# Exploring a minibinder against a GIY-YIG nuclease family protein

The target is a GIY-YIG nuclease superfamily protein from Alphaproteobacteria. Its site combines a largely hydrophobic patch of helix and strand residues with loops rich in charged side chains.

Target sequence: MRVDESRCTAAYIMASRRHGTLYTGSALDLIPRVGDHKQGVGSKFVAKYGVTKLVWFEQFMSEARDREYEIKHWNRDWKVELIERSNPDWNDLFPVLSGAELPRRRSGS

Starting binder, a helical design of 89 residues: QSMADQLYDMLEVIFAMRRQSDGALRGFLIRLTFQAAGLLRKVNAFVQRGESSPAARREARELRRQLRQTRRNFRRAVREFRRVMRARQ

In silico complex, binder last:
């Protein structure tokens, strides 16, 4: 795969809120897919339950669909642990990814 | 330089380049944002846990590997950005 032709293939988890309703998916291009979800046109489930925060993602070259299938069949506690391992506060990850916000620096050094 | 500081610095430059880019370069910069921001969250969470087990040492090595890959892609993005901007002059 060439750099100028690479896609952001990812498995991801959406949530309605901390410890709320979860939706697991995969996409060949994550940003427009999450945008669709946020606009209520991505999935009936997401639209019905307001599952619009992107709380976890992982990029893949080609295995995102397999990862989605694996995660989708986990019990809820495992999905919660996966989210909290990298995003303990359940922050919406989309504003940084979409370019709307810079990540806030931690103080120090 | 902590891993997190390197990622914060890269993300500032990536966003500046994104604002001036379109087409394939903008697409690559968006994907690079995913990589860098995703890694930054893993790094911050890892530091917050503060573990020192063999499993933690393996995780640290994997995070450093991902950082090296991210830096490589960042340098490529900078080169391509400079090429595109020069061609517009």
């Amino acid at each position: 795969m060439r750099v100028d032709e690479s896609r952001c293939t990812a498995a991801y988890i959406m949530a309605s809120r901390r410890h709320g309703t979860l939706y697991t998916g995969s996409a060949l291009d994550l940003i427009p897919r999450v945008g669709d979800h946020k606009q209520g046109v991505g999935s009936k489930f997401v639209a019905k339950y307001g599952v619009t925060k992107l709380v976890w993602f992982e990029q893949f070259m080609s295995e995102a669909r397999d990862r989605e299938y694996e995660i989708k069949h986990w019990n809820r506690d495992w999905k919660v642990e996966l989210i909290e391992r990298s995003n303990p506060d359940w922050n919406d990850l989309f504003p940084v990814l979409s370019g709307a916000e810079l990540p806030r620096r931690r103080s120090g050094s | 330089q902590s891993m997190a500081d390197q990622l914060y610095d890269m993300l500032e430059v990536i966003f500046a380049m994104r604002r001036q880019s379109d087409g394939a370069l903008r697409g690559f910069l968006i994907r690079l944002t995913f990589q860098a921001a995703g890694l930054l969250r893993k790094v911050n969470a890892f530091v917050q846990r503060g573990e020192s087990s063999p499993a933690a040492r393996r995780e640290a090595r994997e995070l450093r590997r991902q950082l090296r890959q991210t830096r490589r892609n960042f340098r490529r993005a900078v080169r391509e950005f400079r090429r595109v901007m020069r061609a517009r002059q």

All structures and outcomes here are computed predictions, with no experimental confirmation. Each mutant is compared with the working design, the best so far, and its swaps are dropped unless said to be kept.

## 1. Y8H, R18A and F34I

What happens when three interface side chains shrink together? Binder Y8 lies along target P103, R104 and R105, binder R18 hydrogen-bonds to the backbone of target L97 and S98, and binder F34 sits among target C8, L30, I31, F57, Q59 and L97.

Predicted affinity is lower. The mutant cannot be placed reliably on the target, so contacts cannot explain the loss.

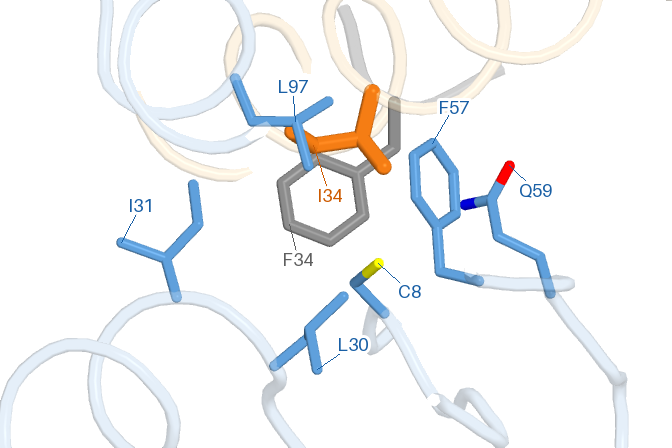
F34I, overlaid on the earlier pose near target L30, I31 and F57, with the old side chain gray, the new one orange and target residues blue. Here and below, any dashes link polar atoms that lie close in one sampled model; the text follows the consensus of the predictions, so the two can differ.

## 2. F34I

What does F34I do alone, removing the second helix's ring from that hydrophobic patch?

It comes out ahead in the prediction and is kept. Isoleucine retains target L30, I31, F57 and Q59, while binder K42 gains a salt bridge to target E58. The smaller residue may let the helix settle differently. The previous loss thus probably involves Y8H, R18A or both.

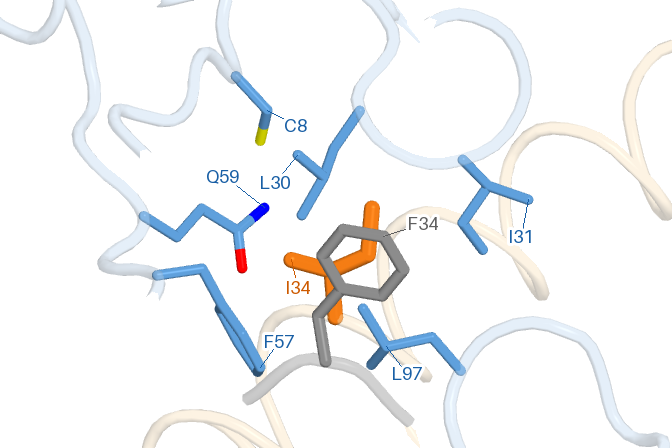
F34I among target C8, L30, I31, F57, Q59 and L97.

## 3. R41W

Binder R41, on the second helix, hydrogen-bonds to target S86 and the backbone of F57, and touches L93. How does tryptophan compare?

Predicted affinity is much higher, and the swap is kept. W41 nestles against target F57, L93, V96 and L97, a nonpolar cluster that likely suits a broad ring better than a charge. Binder E12 and E59 also gain salt bridges to target R105 and R85 respectively, while binder K42 loses its own.

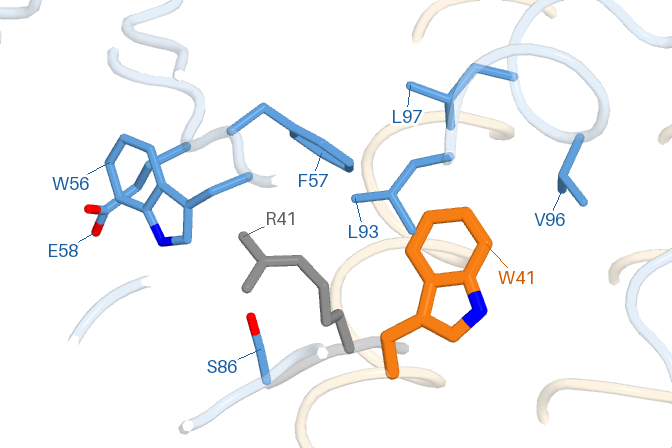
R41W beside target F57, S86, L93, V96 and L97.

## 4. G38P

What if proline replaces binder G38, which only grazes target F57?

The swap is predicted to destabilize the complex greatly. Proline makes fuller contact with F57, but it lacks a backbone amide hydrogen and probably distorts the second helix between binder I34 and W41.

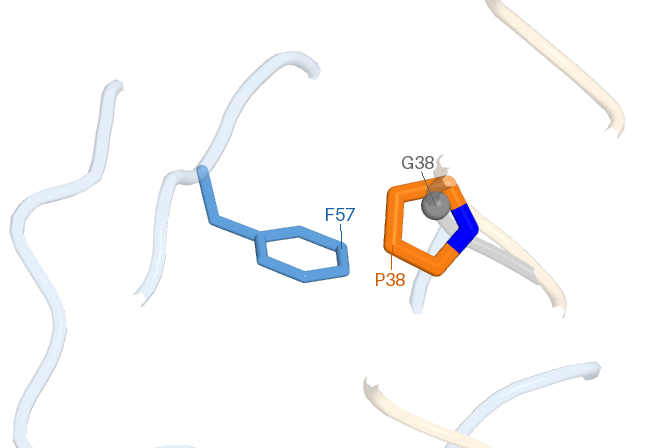
G38P beside target F57.

## 5. L11M, G27H and K42T

Binder L11 rests on target P103, binder G27 has no steady partner, and binder K42 brushes target S86. What follows from swapping all three?

Predicted affinity is about the same. Each new residue repeats its predecessor's pattern, with methionine apparently supplying similar nonpolar packing against P103.

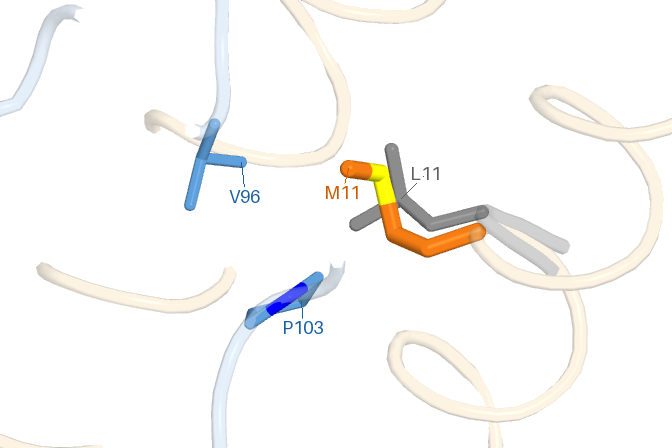
L11M near target V96 and P103.

## 6. L11H, E12K and E59I

On the first helix, L11 touches target P103, and E12 touches target L102 and pairs with R105. On the third, E59 pairs with target R85. How does this trio of swaps fare?

It comes out far behind in the prediction. H11 reaches target V96 and P103, but both salt bridges vanish, as does binder Y8's hydrogen bond to target R104. Placing lysine near positive R105 is a plausible cause, though untested alone.

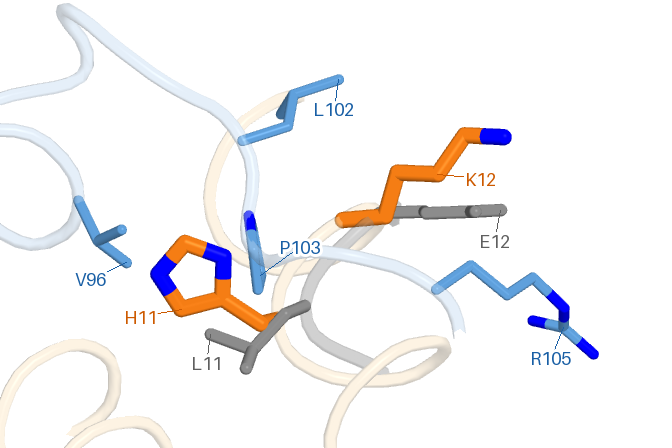
L11H and E12K near target V96, L102, P103 and R105.

## 7. R18Q

Can glutamine stand in for binder R18, which reaches from the first helix to the backbone of target L97 and S98?

Predicted affinity is lower. Q18 makes no lasting contact, and binder E12 and F15 lose some packing on the adjoining target loop. Glutamine is probably too short to make arginine's hydrogen bonds.

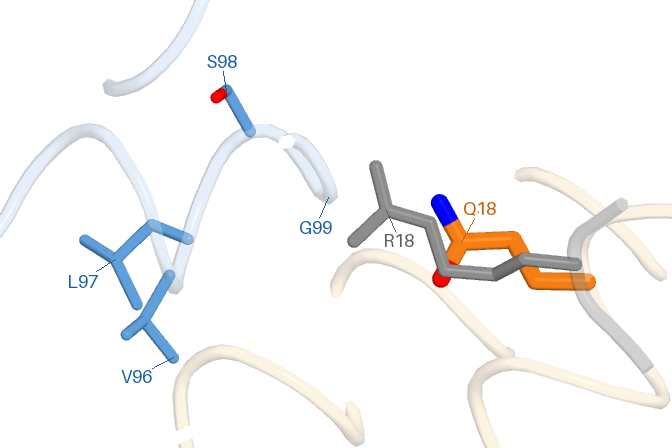
R18Q near target L97, S98 and G99.

## 8. E80D

Binder E80, on the third helix, has no steady target contact. Does shortening it matter?

The prediction is essentially unchanged. Aspartate keeps the charge and likewise stays out of the interface.

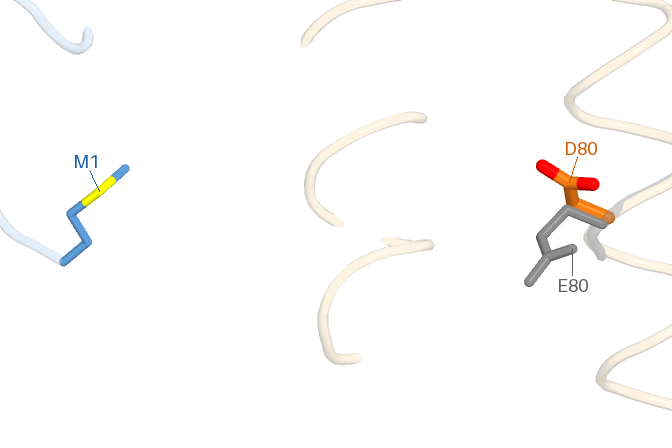
E80D with target M1.

## 9. R49Y

Binder R49, late in the second helix, lies against target R85 despite their like charges and hydrogen-bonds to its backbone. What does tyrosine do here?

It is predicted to destabilize the complex. Y49 merely skims target P88, and binder E59 loses its bridge to R85. The lost contacts seem to outweigh any relief from repulsion.

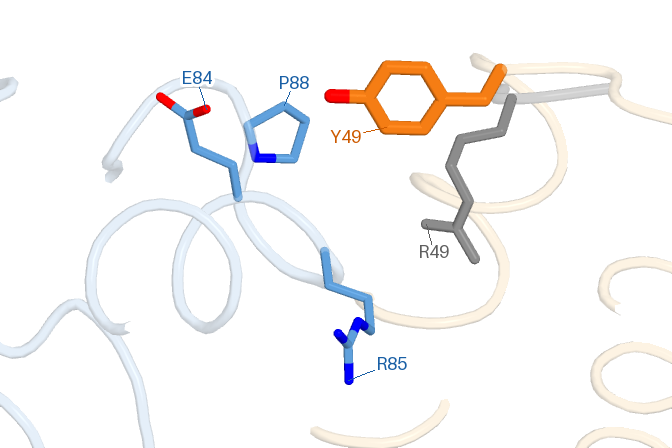
R49Y near target E84, R85 and P88.

## 10. E59A

What if alanine replaces binder E59, the salt-bridge partner of target R85?

The mutant comes out level in the prediction. The bridge disappears, suggesting that it contributes little and does not explain the losses in mutants 6 and 9.

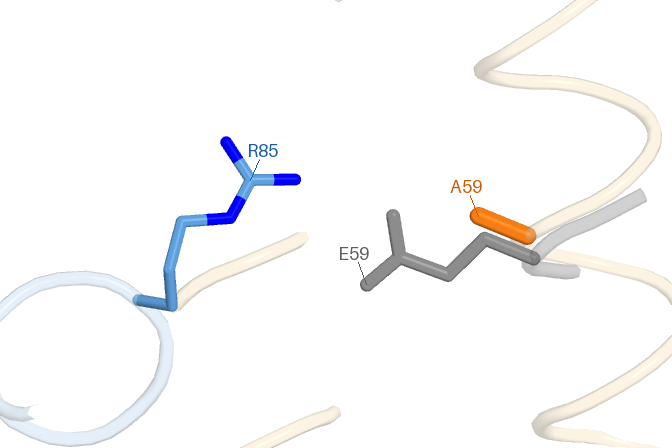
E59A near target R85.

## 11. Y8V, A24D and I34Q

Binder Y8 covers target P103 to R105 and hydrogen-bonds to the R104 backbone. Binder A24 has no steady contact, while binder I34 meets target I31, F57, Q59 and L97. What do these swaps bring?

Predicted affinity is much lower. V8 loses target R104, D24 touches target V3, and Q34 hydrogen-bonds to target Q59 but leaves F57. Losing the tyrosine or putting a polar amide in a hydrophobic patch could each be costly, but the effects cannot be separated.

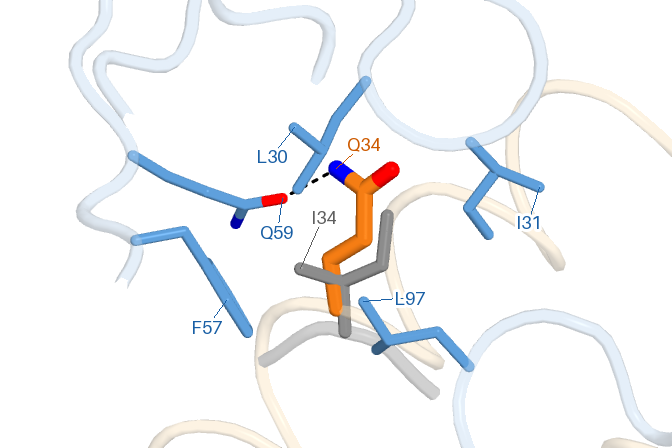
I34Q among target L30, I31, F57, Q59 and L97.

## 12. A24L

Does extra bulk matter at binder A24, which has no regular partner early in the second helix?

Predicted affinity holds steady. Leucine finds no partner either, which probably explains the result.

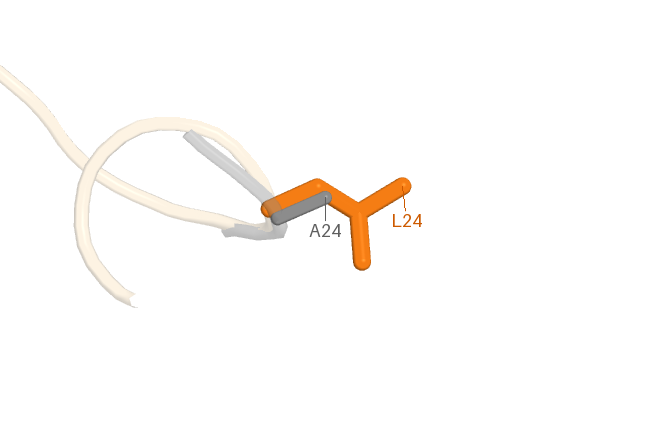
A24L, with no target residue close enough to draw.

## 13. E59Q

What if binder E59, paired with target R85, keeps its size but loses its charge?

The complex is predicted to be about as stable. The glutamine has no steady contact, again suggesting a dispensable bridge.

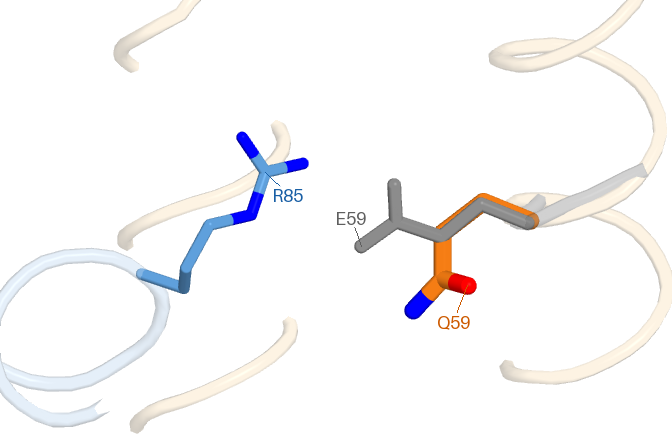
E59Q near target R85.

## 14. R49M

Can long, uncharged methionine take over from binder R49 against target R85?

It comes out behind in the prediction. M49 loses touch with the target, and binder E59's bridge goes too. As with tyrosine, the missing hydrogen bond to the R85 backbone is a likely reason.

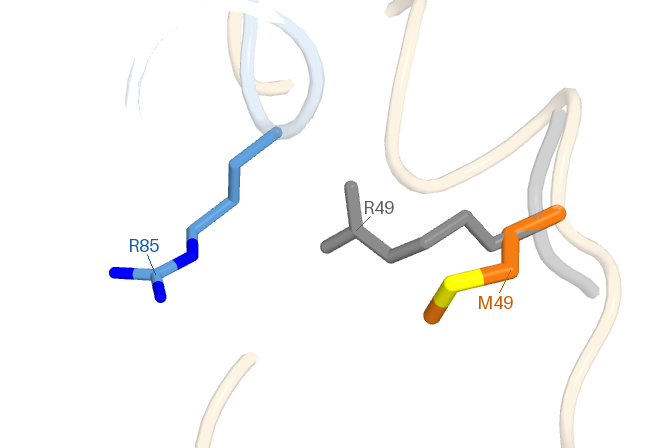
R49M near target R85.

## 15. F28L

Binder F28, on the second helix, leans on target V3. How does leucine fare?

Predicted affinity barely moves. L28 gives up that contact, so this packing near the target's N terminus appears unimportant.

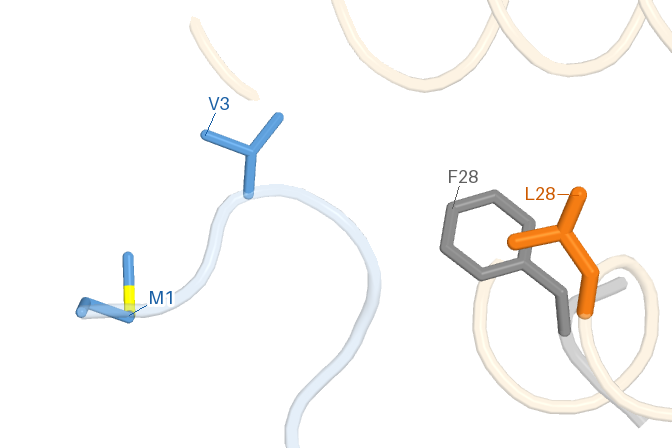
F28L near target M1 and V3.

## 16. I34F, Q48R and E51Y

Binder I34 touches target I31, F57, Q59 and L97. Binder Q48 grazes target P88 and R106, and E51, in a binder loop, pairs with target R85. What happens when all three change?

The swaps are predicted to stabilize the complex and are kept. F34 adds target C8 and L30 while leaving Q59. R48 rests on target P88 and forms a salt bridge with D89, and Y51 has no steady contact. The new charge pair or fuller packing may help, but neither is isolated, and isoleucine was favored over phenylalanine before W41 arrived.

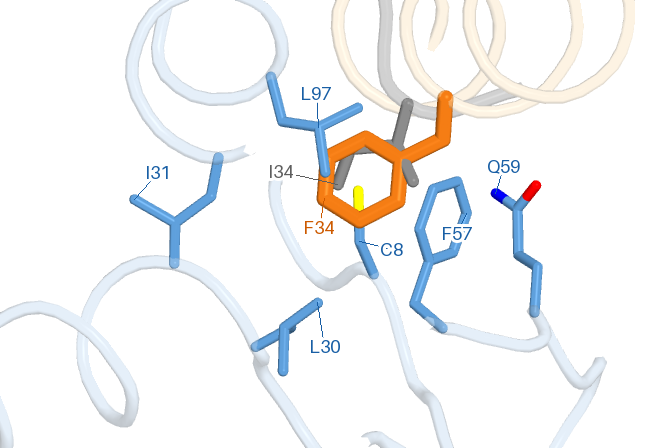
I34F among target C8, L30, I31, F57, Q59 and L97.

## Which design leads overall?

Mutant 16 does, with predicted affinity far higher than at the start. Its net swaps are R41W, Q48R and E51Y.

Final sequence: QSMADQLYDMLEVIFAMRRQSDGALRGFLIRLTFQAAGLLWKVNAFVRRGYSSPAARREARELRRQLRQTRRNFRRAVREFRRVMRARQ

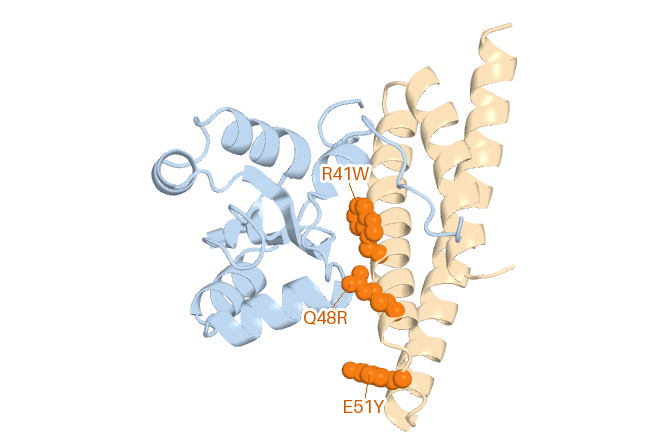
The final complex, with the target pale blue, the binder pale orange and side chains that differ from the start as orange spheres.

## What does this target want from a binder?

The predictions favor a hydrophobic center on the binder's second helix. The clearest gain comes from tryptophan at 41, against target F57, L93, V96 and L97. Binder position 34 suits isoleucine or phenylalanine, perhaps depending on its neighbors.

Around that center, they favor arginines at binder 18 and 49 that reach the target backbone, and possibly another at 48 facing target D89. Binder Y8, L11 and F15 line the target loop around P103, with acidic D5, D9 and E12 meeting target R105, though none of these six is tested alone. Binder positions 24, 28, 59 and 80 tolerate the single swaps tried.

The predictions argue against proline at binder 38 and against giving up R18 or R49. Less certainly, they disfavor a positive charge at binder 12, a smaller residue at 8 and a polar one at 34.